# Redesigning a nanobody against Sporolactobacillus thioredoxin

Target, thioredoxin from Sporolactobacillus: MKAIESVEEFQKVISGPKTVIIKFETTWCPDCKRLNMYVDDIVKDFKFEWFSADRDKFPDLGKDYQVLGIPSLLAFKNGKKTAHLRADDQSPEEIRDYLKTIDA

Starting nanobody, numbered sequentially along the chain: QVQLVESGGSLVQPGGSLRLSCAASGRTSSVFTMGWFRQAPGKEREFVAAIHLYKGSTNYADSAKGRFTLSRDNTKNTVYLQMNSLKPDDTAVYYCAASLDYNIGTTEEEYDYWGQGTQVTVSS

Predicted starting complex, target first:
Amino acid sequence: MKAIESVEEFQKVISGPKTVIIKFETTWCPDCKRLNMYVDDIVKDFKFEWFSADRDKFPDLGKDYQVLGIPSLLAFKNGKKTAHLRADDQSPEEIRDYLKTIDA
Amino acid sequence: QVQLVESGGSLVQPGGSLRLSCAASGRTSSVFTMGWFRQAPGKEREFVAAIHLYKGSTNYADSAKGRFTLSRDNTKNTVYLQMNSLKPDDTAVYYCAASLDYNIGTTEEEYDYWGQGTQVTVSS
């Protein structure tokens, strides 16, 4: 999963016509580490573009999109947030159920 | 672009009941949560109840538990708040809110769309 390296890159990747999933996380977060143990299997099962964003590195993005908890999985299409999941207390099955509701 | 329209607010006596409705229209396919907040005069707007439109799970504020019941009709994109055993302290403007959040939130910041509010007054 590619990490976002700048706000400009973030704006570019969310602006496309296909749904992009942004995983907001931090390096210190235990729930983020737990998700990372199985997230690759989930990514393989869904035809979205996936990126990660460090909320400590990009605090304004966290504020702008109301990322109140980590990890969070936000969907974007055509520059707009279309869905939001706080994934800190979600099972892999619950995360899959969320992703099934999102249009590609 | 989701529009929310509340209805059902009225004047009632203590111990009475009311049913509030909130109808959602527009781009509702990504609305996962709908709920109610209320604001009494001179107070901050506070969470009352919310329901997940896909899972059907609910969350109630302590002040609402046992007296208020939230339900949904997904064929009409509508949620209902049945309020029983009303008290003067329930007097407030009740706002419908909707969220792109798959988790039920209890704070204003977690809700993306808001209605104009409907007045509930409980007095003798």

All structures and outcomes here were computed rather than measured, and real binding may differ.

## Round 1: L100F

Here L100F lowered predicted binding. Leu100, in the binder's CDR3, had rested against the target's strand residues Lys81 and Thr82 and formed a backbone hydrogen bond with His84. The variant could not be placed reliably, perhaps because a rigid ring fitted poorly beside the paired backbones.

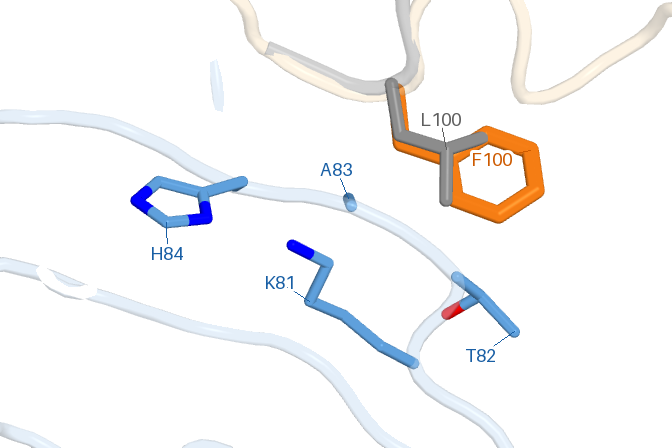
L100F, with the old side chain in gray, the new one in orange and the target's Lys81, Thr82, Ala83 and His84 in blue. Here and below, any dashes link polar atoms that lie close in one sampled model; a bond that most other predictions lack is treated as absent in the text.

## Round 2: E109Y

The E109Y variant was expected to bind on par with the current lead, still the starting design. Glu109 in CDR3 had only grazed the target's Gln66 and Leu68. Tyrosine settled against Leu68, but this peripheral contact apparently added little, and it was not kept.

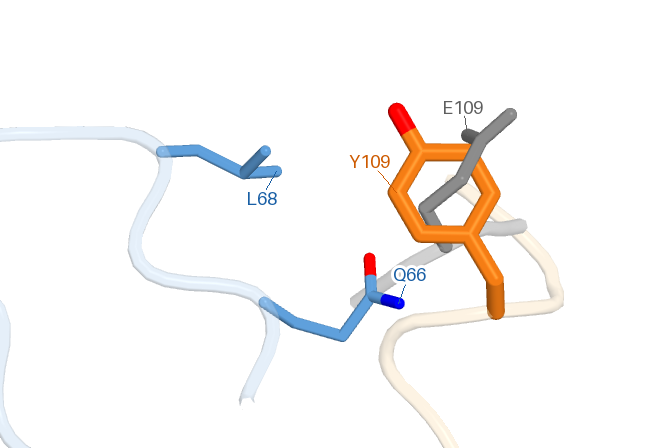
E109Y with the target's Gln66 and Leu68.

## Round 3: S30K

Introduced into the current lead, S30K produced a predicted loss in binding. Ser30 in CDR1 had hydrogen-bonded to the backbone of the target's Thr82. With lysine, no dependable binding geometry emerged, suggesting that a long, charged side chain could not stand in for a small hydroxyl.

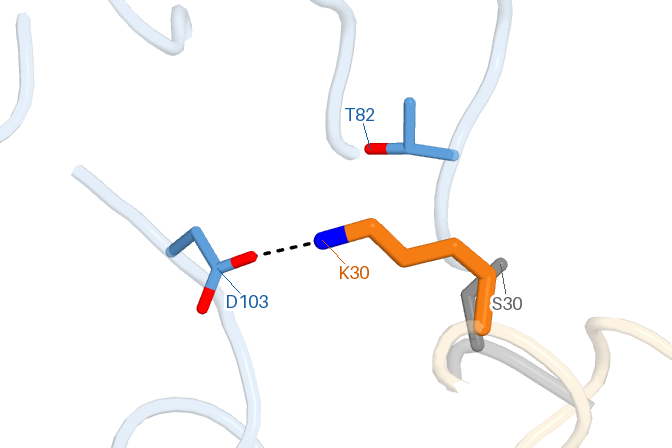
S30K with the target's Thr82 and Asp103.

## Round 4: L100I

Between L100I and the current lead, the predicted advantage went to the variant. Isoleucine preserved leucine's contacts with the target's Lys81, Thr82 and His84 and also reached Ala83. It branches close to the backbone and favors extended conformations, which probably suited a residue lying along a strand. This became the current lead.

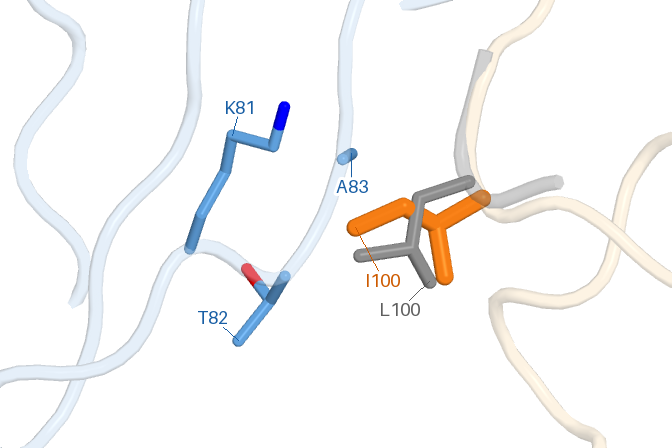
L100I with the target's Lys81, Thr82 and Ala83.

## Round 5: S30R

Here S30R sharply lowered predicted binding. Serine's hydrogen bond to the target's Thr82 backbone gave way to an uncertain arrangement of the whole complex. As with lysine, length or positive charge may have been responsible, and the target's neighboring Lys81 would hardly welcome another cation.

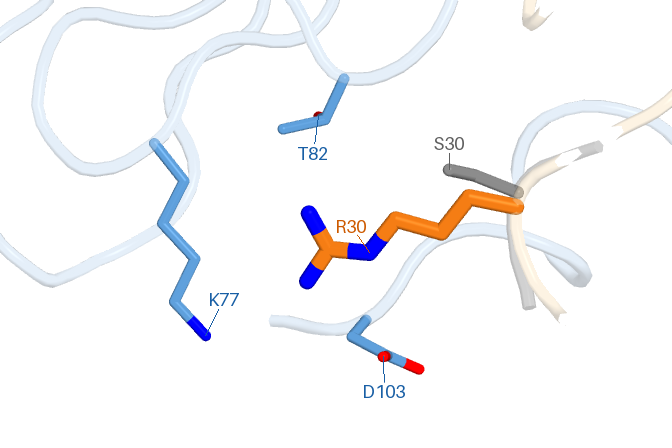
S30R with the target's Lys77, Thr82 and Asp103.

## Round 6: Y102K

The Y102K variant was expected to bind far more weakly than the current lead. Tyr102 in CDR3 had paired its backbone with the target's His84 while its ring lay against Leu85 and the helix residue Tyr98. The variant had no credible placement. Lysine presumably could not replace a broad ring on this hydrophobic patch.

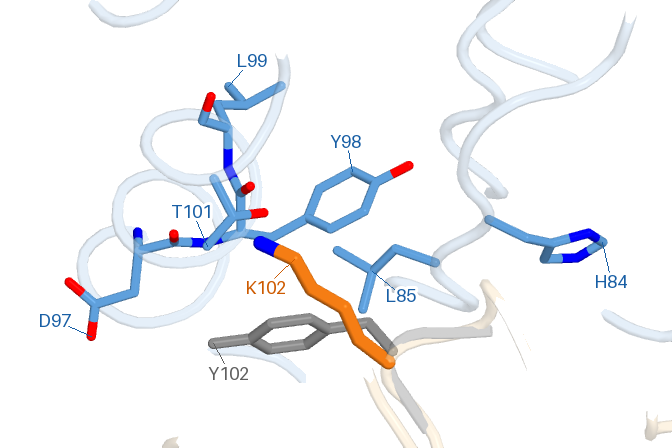
Y102K laid onto the earlier design's pose, with the target's His84, Leu85, Asp97, Tyr98, Leu99 and Thr101.

## Round 7: N103R

Introduced into the current lead, N103R produced a large predicted loss. The binder's Asn103, also in CDR3, had leaned on the target's Arg86 and hydrogen-bonded to its backbone. Arginine left the binding mode unresolved, plausibly because it traded a short, neutral amide for a positive charge beside another.

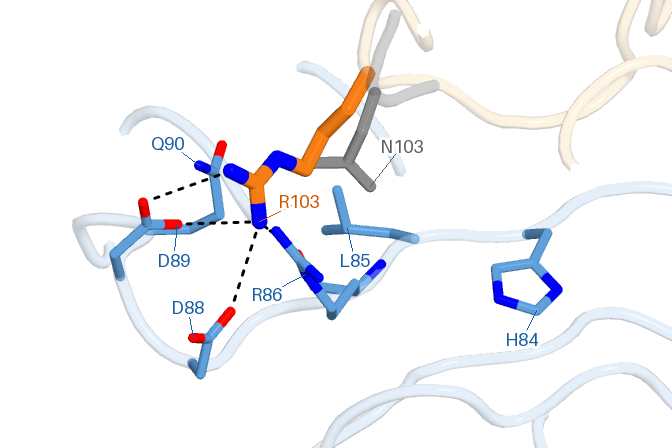
N103R with the target's His84, Leu85, Arg86, Asp88, Asp89 and Gln90.

## Round 8: F32L

Between F32L and the current lead, the prediction heavily favored the lead. Phe32 in CDR1 had bridged the target's strand and helix, touching Ala83, Tyr98 and Thr101. The leucine variant could not be positioned with confidence. Although still hydrophobic, leucine may have lacked the reach to span that gap.

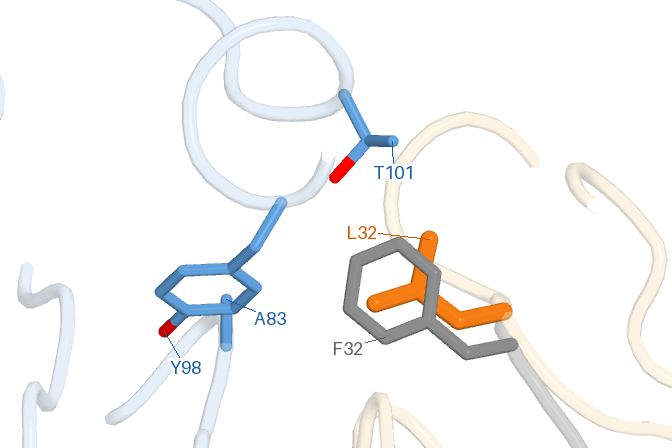
F32L with the target's Ala83, Tyr98 and Thr101.

## Round 9: S30R/I100T/N103L

Here S30R/I100T/N103L greatly lowered predicted binding. The replaced residues had held the target's strand from Lys81 to Arg86, and no trustworthy complex remained. S30R had been very damaging alone, so this round said little about the other two replacements.

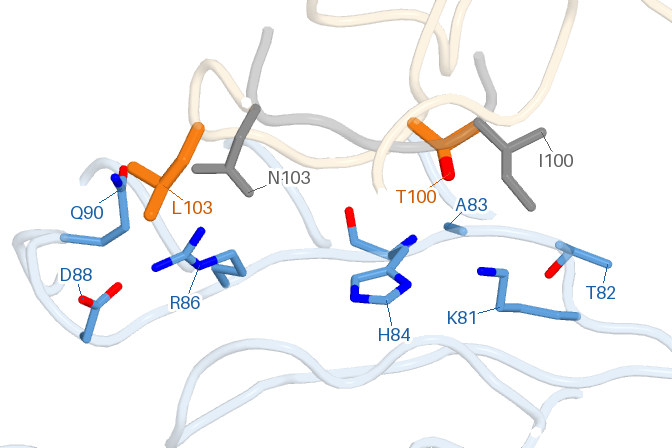
I100T and N103L with the target's Lys81, Thr82, Ala83, His84, Arg86, Asp88 and Gln90.

## Round 10: I100T

The I100T variant was expected to bind more weakly than the current lead. Isoleucine had covered the target's Lys81, Thr82 and Ala83, whereas threonine left the fit uncertain. Threonine branches in the same way but is smaller and polar, so nonpolar surface seemed to matter as well as shape.

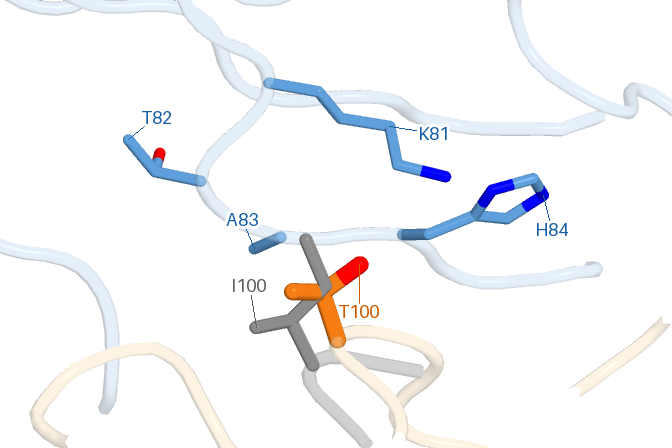
I100T with the target's Lys81, Thr82, Ala83 and His84.

## Round 11: Y54R/Y102D/N103Y

Introduced into the current lead, Y54R/Y102D/N103Y produced a steep predicted loss. Tyr54 in CDR2 had rested on the target's Thr101, Tyr102 on Leu85 and Tyr98, and Asn103 on Arg86. The variant found no convincing orientation. Putting a charge at binder position 102 echoed round 6, but no single replacement could be blamed.

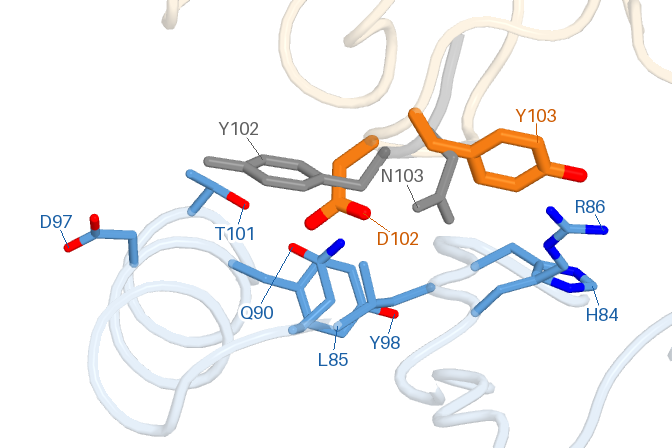
Y102D and N103Y laid onto the earlier design's pose, with the target's His84, Leu85, Arg86, Gln90, Asp97, Tyr98 and Thr101.

## Round 12: D101Y

Between D101Y and the current lead, the variant had a large predicted advantage. The binder's Asp101, in CDR3, had simply rested against the target's His84. Tyrosine maintained that contact and added a hydrogen bond to the target's loop residue Gln66. The gain might have come from that bond, from a ring against histidine, or from removing a charge at the interface. D101Y joined L100I in the current lead.

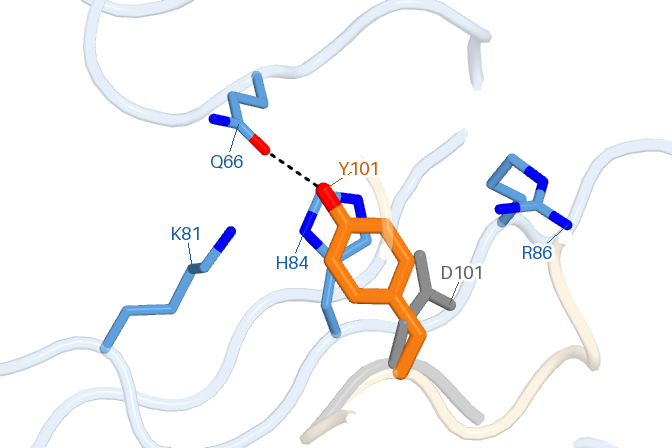
D101Y with the target's Gln66, Lys81, His84 and Arg86.

## Round 13: I100Q

Here I100Q lowered predicted binding. Glutamine retained the contacts with the target's Lys81, Thr82 and His84 and hydrogen-bonded to the Lys81 backbone, but lost Ala83. The binder's Ser30 and Tyr101 also picked up bonds to the backbones of the target's Thr82 and Gln66, respectively. These polar gains apparently did not repay the loss of isoleucine's nonpolar fit.

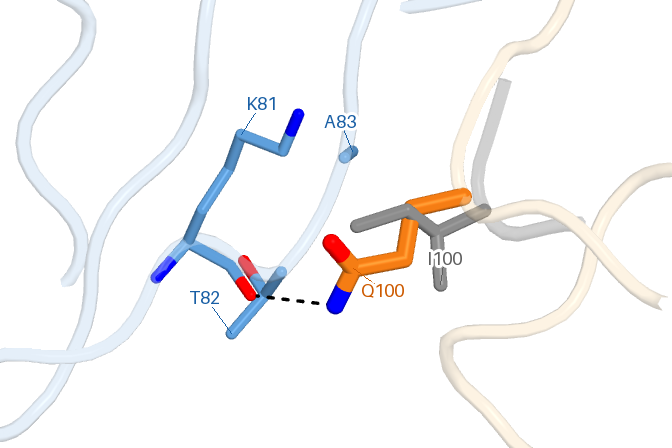
I100Q with the target's Lys81, Thr82 and Ala83.

## Round 14: Y101F

The Y101F variant was expected to bind about as well as the current lead. Phenylalanine stayed against the target's His84 but could not hydrogen-bond to Gln66, which instead engaged the backbone of the binder's Glu109. The hydroxyl therefore looked dispensable, pointing to the ring or the loss of aspartate as the source of round 12's gain. Tyrosine was retained.

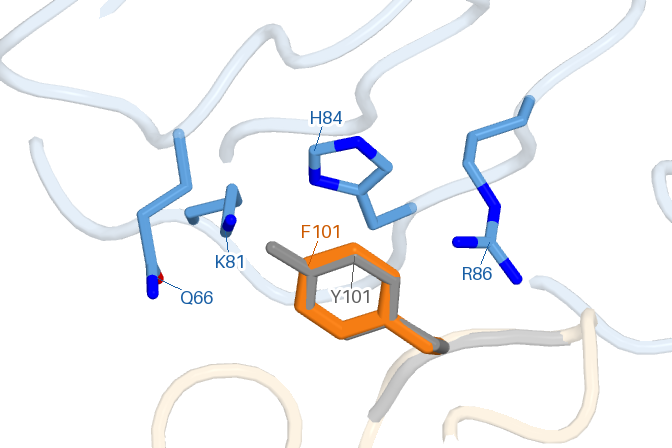
Y101F with the target's Gln66, Lys81, His84 and Arg86.

## Round 15: I100N

Introduced into the current lead, I100N produced a predicted loss. Asparagine formed much the same hydrogen bonds as glutamine and still touched the target's Thr82 and Ala83, but no longer packed against Lys81. Taken together, the variants suggested that this position preferred a medium-sized aliphatic side chain to a polar or aromatic one.

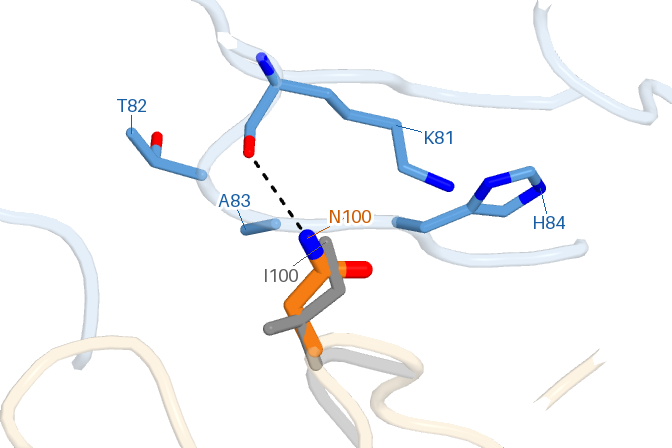
I100N with the target's Lys81, Thr82, Ala83 and His84.

## Round 16: G105Y

Between G105Y and the current lead, the prediction favored the lead. Glycine and tyrosine at this CDR3 position both merely brushed the target's Arg86. Elsewhere, the binder's Ser29, Ser30 and Phe32 gained contacts, while its Glu110 lost a salt bridge with Arg86. Removing the flexible glycine may have shifted the loop, though the contacts gave no clear explanation.

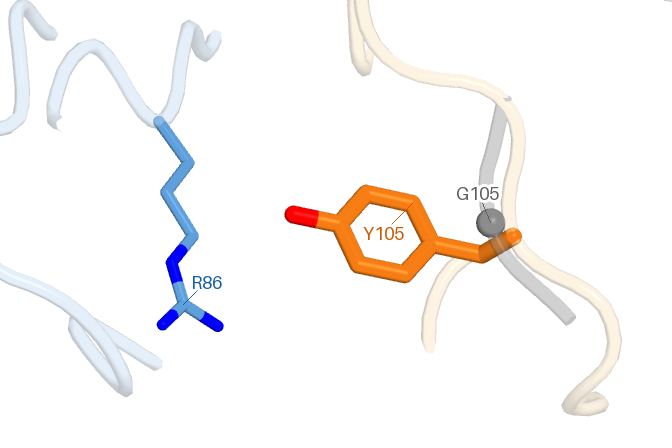
G105Y with the target's Arg86.

## Round 17: F32R/Y101S/E109Y

Here F32R/Y101S/E109Y raised predicted binding, and the variant became the current lead. Phe32 had been lying against the target's Ala83 and Thr101. Arginine kept the Ala83 contact and hydrogen-bonded to the Thr82 backbone and to both the backbone and side chain of Thr101, tying strand to helix.

The binder's Ser101 gave up the bond to the target's Gln66 and scarcely reached His84, while Tyr109, like the glutamate before it, only skimmed Gln66. Ile100 also lost its backbone bond to His84, and Glu110 its salt bridge with Arg86. Arginine's bonds offered a plausible explanation for the net gain, but F32R was never tested alone.

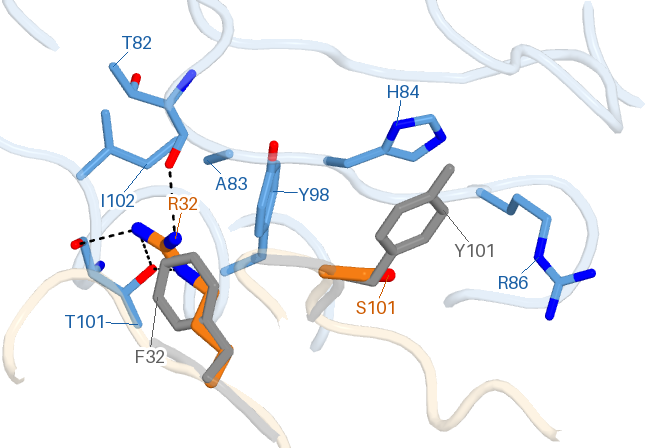
F32R and Y101S with the target's Thr82, Ala83, His84, Arg86, Tyr98, Thr101 and Ile102.

## Round 18: R32T

The R32T variant was expected to bind far more weakly than the current lead. Arginine had linked the target's Thr82, Ala83 and Thr101, whereas threonine made no lasting contact. As with leucine in round 8, the side chain was probably too short. The lead thus appeared to depend on Arg32, although this did not show that arginine alone outperformed phenylalanine.

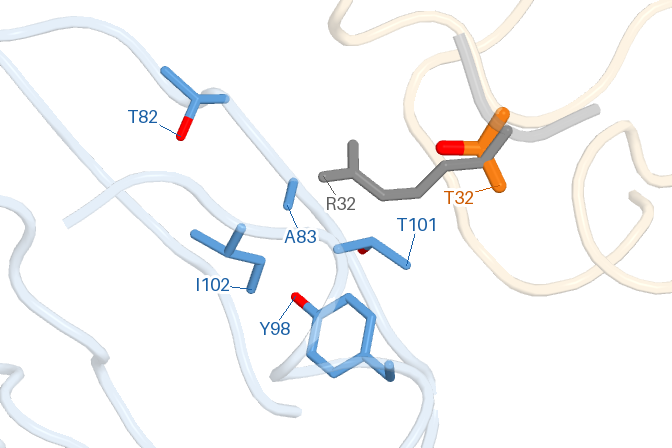
R32T with the target's Thr82, Ala83, Tyr98, Thr101 and Ile102.

## The final design

The best design came from round 17. It carried F32R/L100I/D101S/E109Y relative to the start and was predicted to bind far better, with a confidently modelled interface.

Final sequence: QVQLVESGGSLVQPGGSLRLSCAASGRTSSVRTMGWFRQAPGKEREFVAAIHLYKGSTNYADSAKGRFTLSRDNTKNTVYLQMNSLKPDDTAVYYCAASISYNIGTTEYEYDYWGQGTQVTVSS

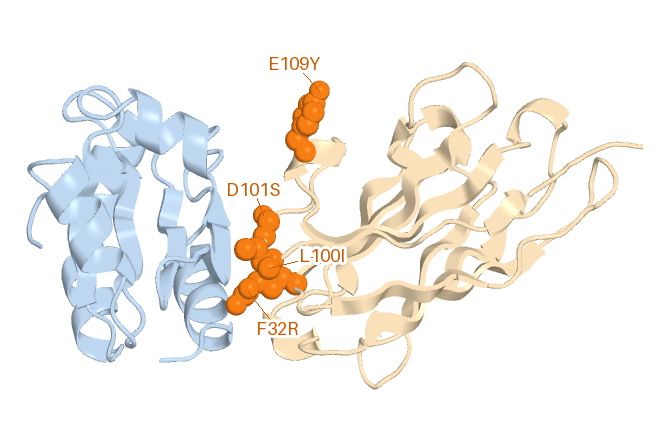
The final complex, with the target in pale blue, the binder in pale orange and the side chains that differ from the start as orange spheres.

## What this target wants from a binder

The predictions favored a binder that gripped both the target's Lys81–Arg86 strand and the helix bearing Tyr98 and Thr101. Along the strand, binder position 100 did best with isoleucine. Tyr102 supplied backbone pairing and a ring against the helix, and Asn103 offered a small, neutral amide to the backbone of the target's Arg86. Position 32 needed enough reach to bridge strand and helix, as phenylalanine and arginine did. Tyr54 on the target's Thr101 and Lys55 in a salt bridge with its Glu94 completed the final interface, though neither was varied alone.

Binder position 101 preferred an aromatic ring to aspartate, yet accepted serine alongside other replacements. Position 109 seemed to matter little.

The predictions argued against long, positive side chains at binder positions 30 and 103, shorter ones at 32, polar or aromatic ones at 100, a charge in place of Tyr102, and tyrosine in place of Gly105. Extra hydrogen bonds did not by themselves improve predicted binding when they came at the cost of a good nonpolar fit.